# Exploring a minibinder for a RiboL-PSP-HEPN protein

The target is a bacterial RiboL-PSP-HEPN domain-containing protein.

Target sequence: MQIDINNFQPFQHDKQESKNQLINFARTQDVSKVEGVFTATLIYTNLVDYLAKHLLENLRKMVCIDTYKRFGGVFYYDPNNQRINLSLGELCNNLDHFDFPDKKDLMENLRKFSKLRNQIMHNLMQLDLTNNAAQFEQDLKNVSALAEEVLLKYNIIVRGVTTVWQVANNPQQ

Starting binder: MKDLLKLIKKIFKSIPSPKIIRIIADFFLDFIKETGPPEEDFKELKEEAREIVEEVIKELKKKKKK

Here is the predicted structure of the unmutated complex.
């Protein structure tokens, strides 16, 4: 049983304190050094990927549970069964199937982040590290700002969607 | 690839926590895998990265005893 339909609470997070520690570590990296740029980019990449995946998984679960309840338990579908190992681009394409508040701004930030993150890491793997410190610093500032904006928008969206879910599942309250 | 491993080792040596070192190593390997390297090259990279992680963690633990 992959989903507990009767007790589903959307947007639960595992290891939240560890994620906060990692974000704080990324924020303290010395961006004048290639190792600091690399470290911060890896952490921000993982954060953004996690947030996009977590949003998609929860939206799918909410639709699945609503459909299952609506059809009296005739259809069981686990939308997150197997191969939830999507690239950020694929996550964006799948998120486009949903409509939610602030979607346009979130999706724009996710796509910009994906493009810039790929550019940074491609350049790091192919460049003489001593000749590009100023470019890496600017790129990190840009990618960090995008990641922080994604986190902000994600939290706003999750709060709004969760409120709608709670009202729909507790209409008298 | 070997220059990248030297960079990663330098990064790991700057991190005071074995937990964070292991997490960053996982992030690094996940990112490299997404770039689509030949599976044999990735397997070798993964083993080399793991050796570096354990080497750095052992050195970190020795310094902590002082």
């Amino acid at each position: 049983m992959q989903i507990d339909i009767n007790n589903f609470q959307p947007f639960q997070h595992d290891k939240q304190e560890s994620k906060n520690q990692l974000i704080n570590f990324a924020r303290t990296q010395d961006v004048s050094k290639v190792e600091g740029v690399f470290t911060a980019t890896l952490i921000y990449t993982n954060l953004v990927d996690y947030l996009a995946k977590h949003l998609l998984e929860n939206l799918r679960k909410m639709v699945c549970i609503d459909t299952y309840k609506r059809f009296g338990g005739v259809f069981y579908y686990d939308p997150n069964n197997q191969r939830i190992n999507l690239s950020l681009g694929e996550l964006c394409n799948n998120l486009d199937h949903f409509d939610f508040p602030d979607k346009k701004d979130l999706m724009e930030n996710l796509r910009k982040f994906s493009k810039l993150r790929n550019q940074i890491m491609h350049n790091l793997m192919q460049l003489d590290l001593t000749n590009n410190a100023a470019q890496f610093e600017q790129d990190l500032k840009n990618v960090s700002a995008l990641a922080e904006e994604v986190l902000l928008k994600y939290n706003i969206i999750v709060r709004g969607v969760t409120t709608v879910w709670q009202v729909a599942n507790n209409p008298q309250q | 690839m070997k220059d990248l491993l030297k960079l990663i080792k330098k990064i790991f040596k700057s991190i005071p926590s074995p937990k964070i070192i292991r997490i960053i190593a996982d992030f690094f390997l996940d990112f490299i895998k997404e770039t689509g390297p030949p599976e044999e090259d990735f397997k070798e990279l993964k083993e080399e990265a793991r050796e570096i992680v354990e080497e750095v963690i052992k050195e970190l633990k020795k310094k902590k005893k002082k």

All structures and binding outcomes here are computed predictions, with no measurements behind them.

## 1. I24V+T35D

What does I24V+T35D do in the binder's second helix?

Prediction: The variant ranks worse, so the starting binder remains the working design. The smaller V24 still rests against target I43. D35 gives up threonine's faint contact with target M121's near neighbour M125, and binder K19 loses its hydrogen bond to target S18. A charge may be unwelcome beside nonpolar methionine, though either substitution could be responsible.

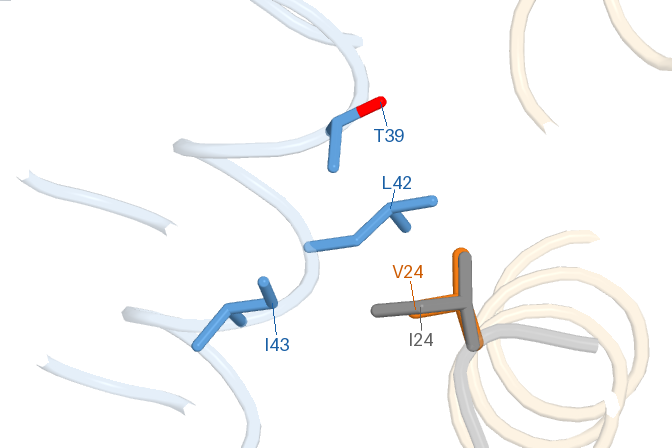
I24V beside target T39, L42 and I43, with the old side chain gray, the new one orange and target residues blue. Here and below, any dashes link polar atoms that lie close in one sampled model; the text goes by what most predictions agree on, which may be fewer bonds.

## 2. L7I+E34N

How does L7I+E34N, spanning the first two helices, compare?

Prediction: It is expected to be a far weaker binder and is dropped. Binder L7 originally nestles against target V34, E35 and F38, while binder E34 lies near the similarly charged target D49. Neutralizing that pair sounds helpful, but the variant has no reliable bound model. Isoleucine's branch near the backbone may fit poorly where leucine sits.

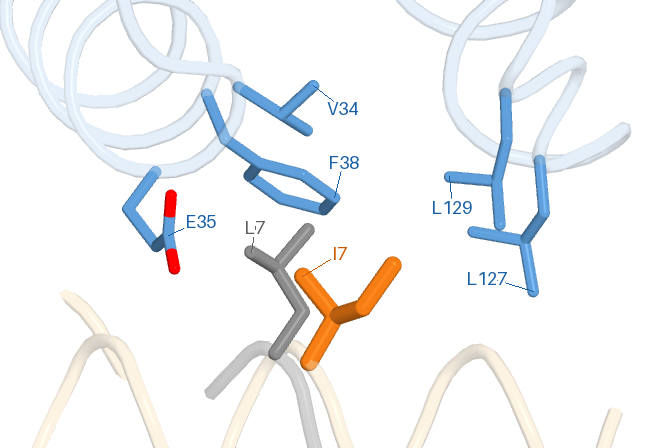
L7I with target V34, E35 and F38.

## 3. I11F+E34K

What follows from the added ring and reversed charge of I11F+E34K?

Prediction: This pair ranks far worse and is set aside. In the first helix, binder I11 lies against target E35 and F38, where a rigid ring might crowd the interface. K34 could in principle attract target D49, but the variant's placement is too uncertain to show either effect.

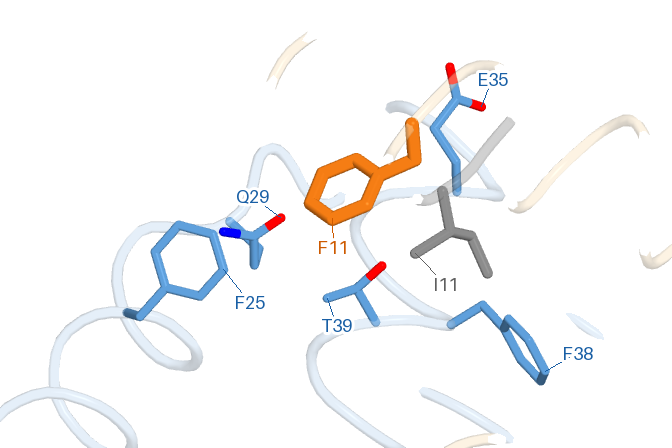
I11F amid target F25, E35, F38 and T39.

## 4. K19Y+F31Y

How does the second helix take two tyrosines, K19Y+F31Y?

Prediction: A much weaker binder is expected, and the working design stands. Binder K19 hydrogen-bonds to target S18, and binder F31 presses against target L42, R117 and M121. No dependable complex emerges for the variant. Burying a hydroxyl at position 31 could be costly, although replacing K19 may also matter.

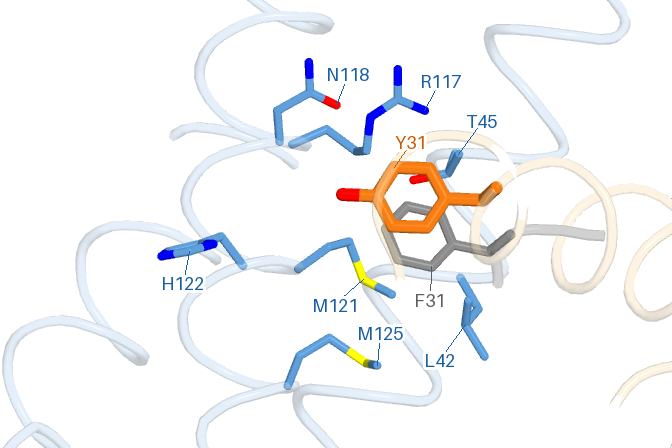
F31Y with target L42, T45, R117 and M121.

## 5. I8F+E34L

Where does I8F+E34L land?

Prediction: It ranks far worse and is not kept. Binder I8, in the first helix, touches target F38, and phenylalanine may be too bulky there. L34 removes the negative charge near target D49, but with no trustworthy bound arrangement, the new contacts of both residues are unknown.

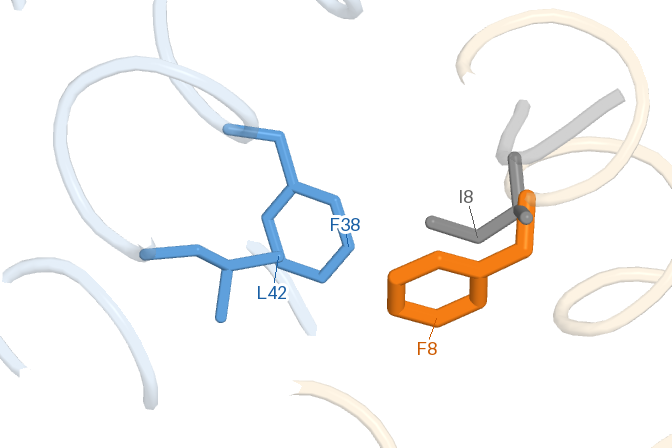
I8F next to target F38 and L42.

## 6. I20M+T35A

What happens with I20M+T35A, at opposite ends of the second helix?

Prediction: The variant ranks better and becomes the working design. Binder position 20 shifts its contact from target F25 to L22. A35 settles against target M121, whereas threonine only grazes M125. Binder F28 trades target F38 for L42, binder F31 gains target T45, and binder K19 loses its hydrogen bond. Flexible methionine and small, helix-friendly alanine may together seat the helix more comfortably on this nonpolar surface.

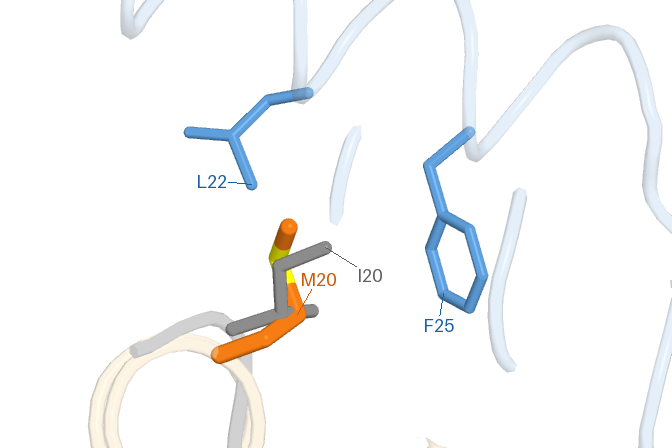
I20M beside target L22 and F25.

## 7. K10R+S17D

What is the effect of K10R+S17D, in the first helix and the following loop?

Prediction: This is expected to be a stronger binder, and both substitutions carry forward. R10 preserves lysine's packing and salt bridge with target E35, while position 17 makes no lasting contact in either form. Binder D3 gains target L129, despite approaching the negative D128, and binder L4 gains target F38. Binder I11 and I32 lose target T39 and M125, respectively. Arginine's broad charged group may suit target E35, but its contribution is not isolated.

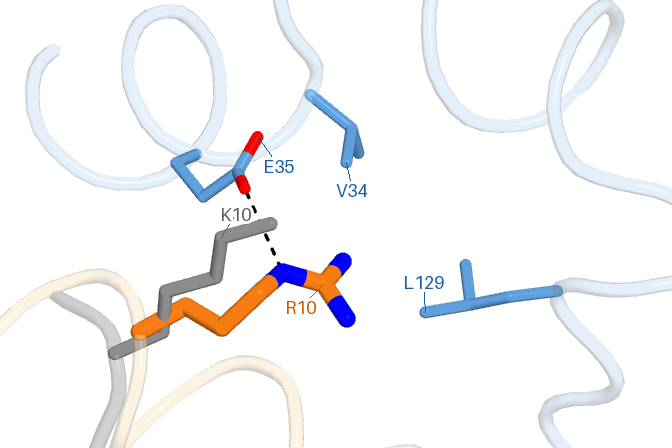
K10R with target V34, E35 and L129.

## 8. D3N+R10W+F27Y+E34D

How does the binder respond to D3N+R10W+F27Y+E34D?

Prediction: It ranks far worse, leaving the working design unchanged. Beforehand, binder D3 hydrogen-bonds to the backbone of target L129, binder F27 contacts target L22, L42, I43 and N46, and binder E34 leans on target M121. The variant cannot be placed reliably. Tryptophan cannot reproduce R10's salt bridge to target E35, which is one plausible cost among several.

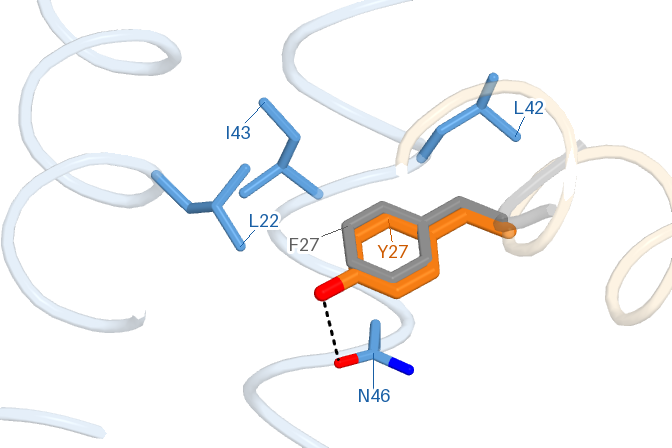
F27Y among target L22, L42, I43 and N46.

## 9. L7N+I23Y

What comes of introducing polar groups through L7N+I23Y?

Prediction: The result is expected to be a far weaker binder and is discarded. Binder L7 sits among target V34, E35, F38 and F136, and binder I23, in the second helix, meets target L22. The new binding geometry is unresolved, but asparagine's amide probably suits the largely hydrophobic surroundings of position 7 poorly.

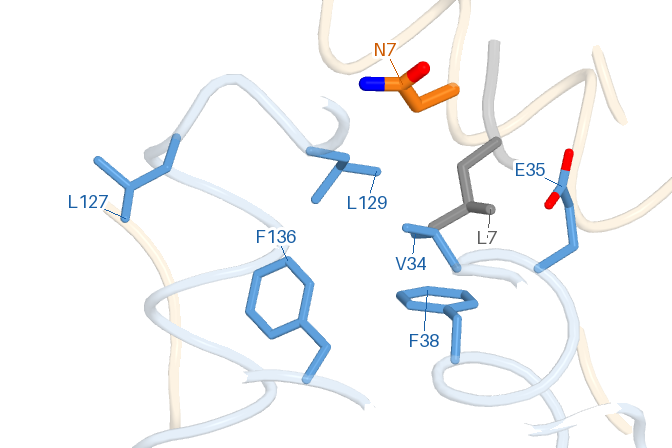
L7N with target V34, E35, F38 and F136.

## 10. I8L+A35I

How do the two aliphatic substitutions I8L+A35I fare?

Prediction: They rank worse and are left behind. L8 loses isoleucine's contact with target F38, and I35 merely brushes target M121 and M125, whereas alanine fits against M121. Binder E34 gains a salt bridge to target R117 but also nears target D49. Binder D3 and F31 lose packing against target L129 and F38, respectively. Extra bulk at position 35 may nudge the helix out of place.

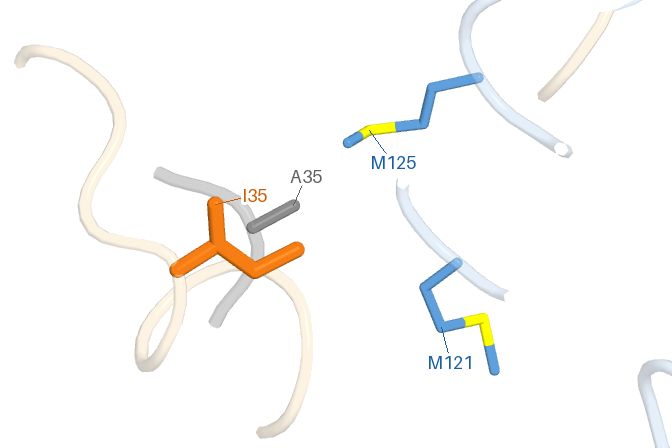
A35I beside target M121 and M125.

## 11. I8S+F28I

What does shrinking two side chains with I8S+F28I do?

Prediction: The variant ranks far worse, and neither substitution is retained. S8 no longer holds against target F38, while I28 keeps phenylalanine's partners, target F38 and L42. Binder F31 exchanges target T45 for M125, and binder D3 loses its packing with target L129. The smaller residues plausibly cover the hydrophobic patch less completely.

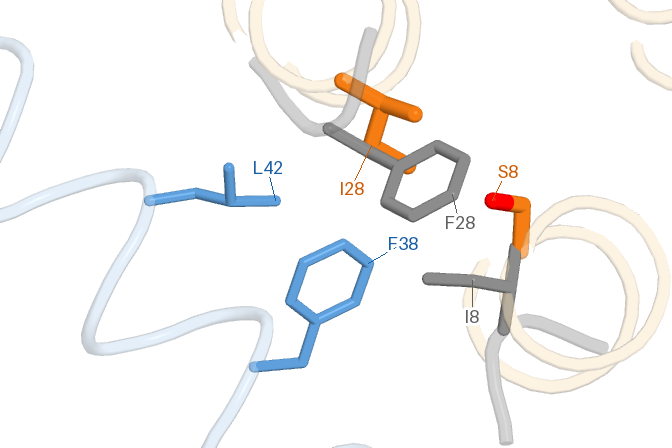
F28I and I8S with target F38 and L42.

## 12. D3E+L7V+M20I+E34I

How does D3E+L7V+M20I+E34I compare with the working design?

Prediction: It is expected to be a much weaker binder and is dropped. E3 touches target L127 but lacks aspartate's hydrogen bond to the L129 backbone. V7 retains only target F38, losing V34, E35 and F136. I20 keeps target F25 but loses L22, and I34 still meets target M121. Thinner contact at several sites likely outweighs the packing that binder I32 gains with target M125.

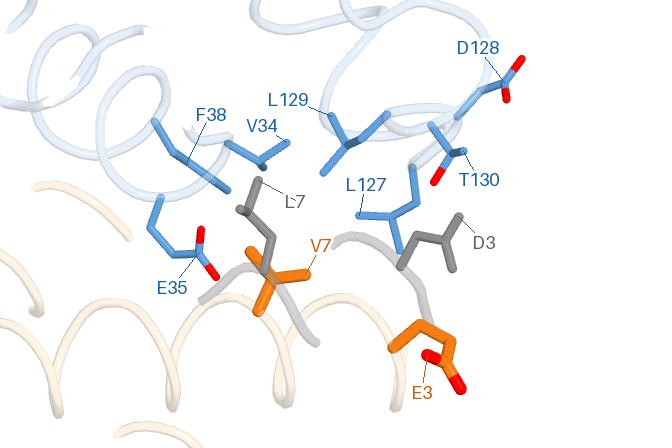
L7V and D3E near target V34, F38, L127, D128 and L129.

## 13. F27L+D41E+E48I+V53A

What results from F27L+D41E+E48I+V53A, across the second and third helices?

Prediction: This variant ranks better and is the new working design. L27 keeps the ring's contacts with target L42, I43 and N46 while releasing L22. Binder I24 gains target F25, and binder I8 loses target F38. Leucine may leave its neighbours more room to settle. The third-helix positions form no persistent target contacts before or after, but could act through the binder's fold, so F27L cannot take sole credit.

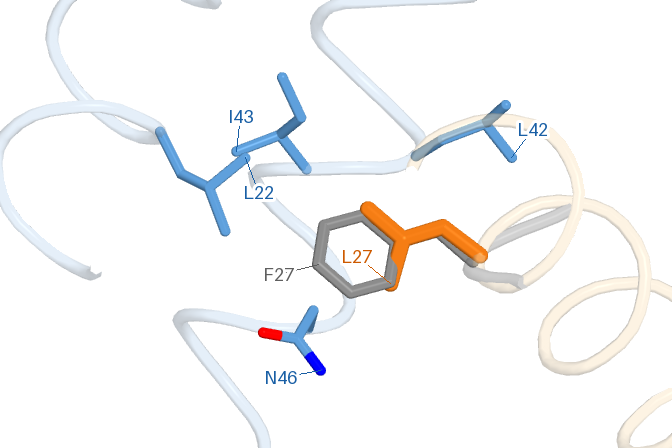
F27L with target L22, L42, I43 and N46.

## 14. I8M+E34T

What difference does I8M+E34T make?

Prediction: A weaker binder is expected, so the working design stays. Neither isoleucine nor methionine at binder position 8 steadily engages the target, and T34 touches target M121 as glutamate does. The contacts do not explain this result.

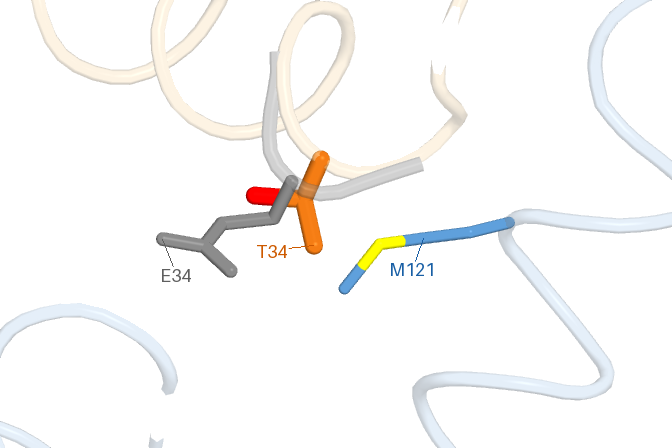
E34T beside target M121.

## 15. D3G+L7M+R10Y+E34D

Where does D3G+L7M+R10Y+E34D, mostly in the first helix, place the binder?

Prediction: It ranks far worse and is not adopted. Glycine removes a side chain lying along target L127, D128 and L129, methionine reshapes the residue facing target F38 and F136, and tyrosine lacks the charge that pairs with target E35. D34 shortens the side chain beside target M121. Any of these could hurt, and the modelled complex is too uncertain to distinguish them.

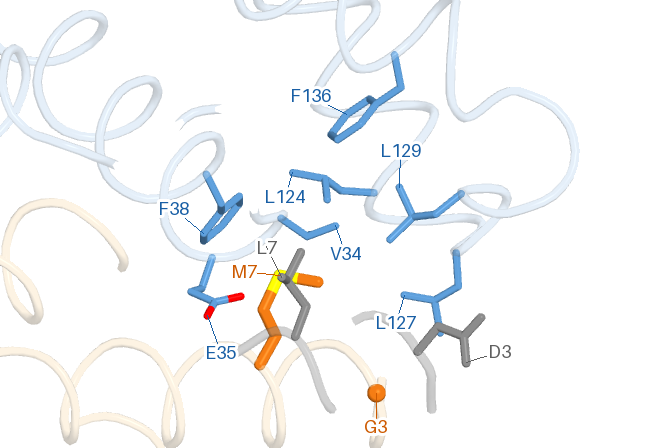
L7M and D3G with target V34, F38, L127, L129 and F136.

## 16. I24F+L27V+F31M+A35L

What happens when I24F+L27V+F31M+A35L reshapes the second helix's binding face?

Prediction: The variant is expected to be a far weaker binder, and the working design is kept. Before the change, binder I24 meets target F25, T39 and I43, and binder F31 is surrounded by target F38, L42, T45, R117, M121 and L124. Binder L27 and A35 complete that stripe. No credible bound position is found afterward. All the replacements are nonpolar, which suggests that shape matters as well as hydrophobicity.

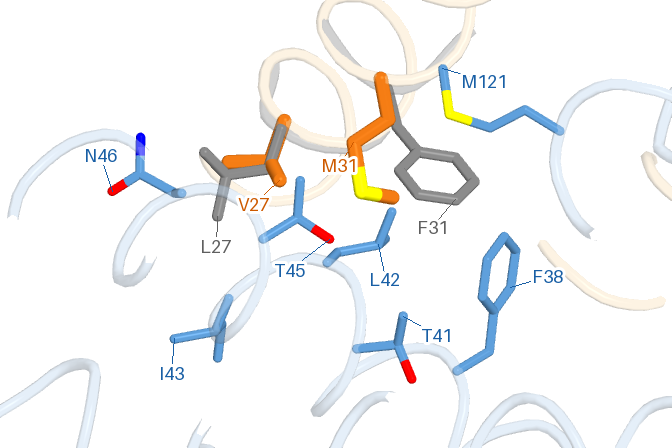
F31M and L27V, with the variant overlaid on the earlier design's pose, near target F38, L42, I43 and M121.

## The final design

The best design overall is variant 13, carrying K10R+S17D+I20M+F27L+T35A+D41E+E48I+V53A. It ranks far better than the starting binder, and its interface is predicted with confidence.

Final sequence: MKDLLKLIKRIFKSIPDPKMIRIIADLFLDFIKEAGPPEEEFKELKEIAREIAEEVIKELKKKKKK

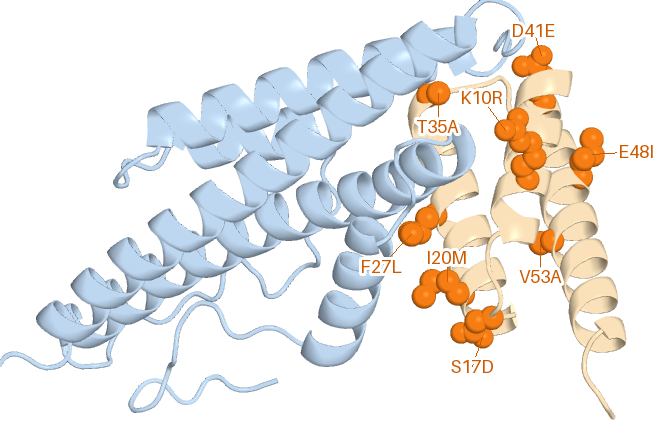
The whole final complex, with the target pale blue, the binder pale orange and side chains that differ from the start as orange spheres.

## What does this target want from a binder?

The predictions favor two helices with closely fitted, mostly nonpolar faces. On the first, binder L7 and I11 cover the area around target F38, and a positive side chain at position 10, arginine in the best design, pairs with target E35. Binder M1 and D3 hydrogen-bond to the target loop's backbone at M125 and L129, while binder L4 meets target L124.

On the second helix, the favored pattern is flexible M20 against target L22 and F25, aliphatic I24 and L27 against target I43, and aromatic F28 and F31 against target F38 and L42. Binder E34 and the small A35 rest on target M121.

The predictions argue against aromatic residues at binder position 10, bulk or negative charge at 35, and replacing F28 or F31. Every variant that alters binder L7, I8 or E34 also ranks worse, even when the substitution looks conservative. Because substitutions always arrive in groups, these preferences are inferences, and the best-supported choice is to keep the favored combinations together.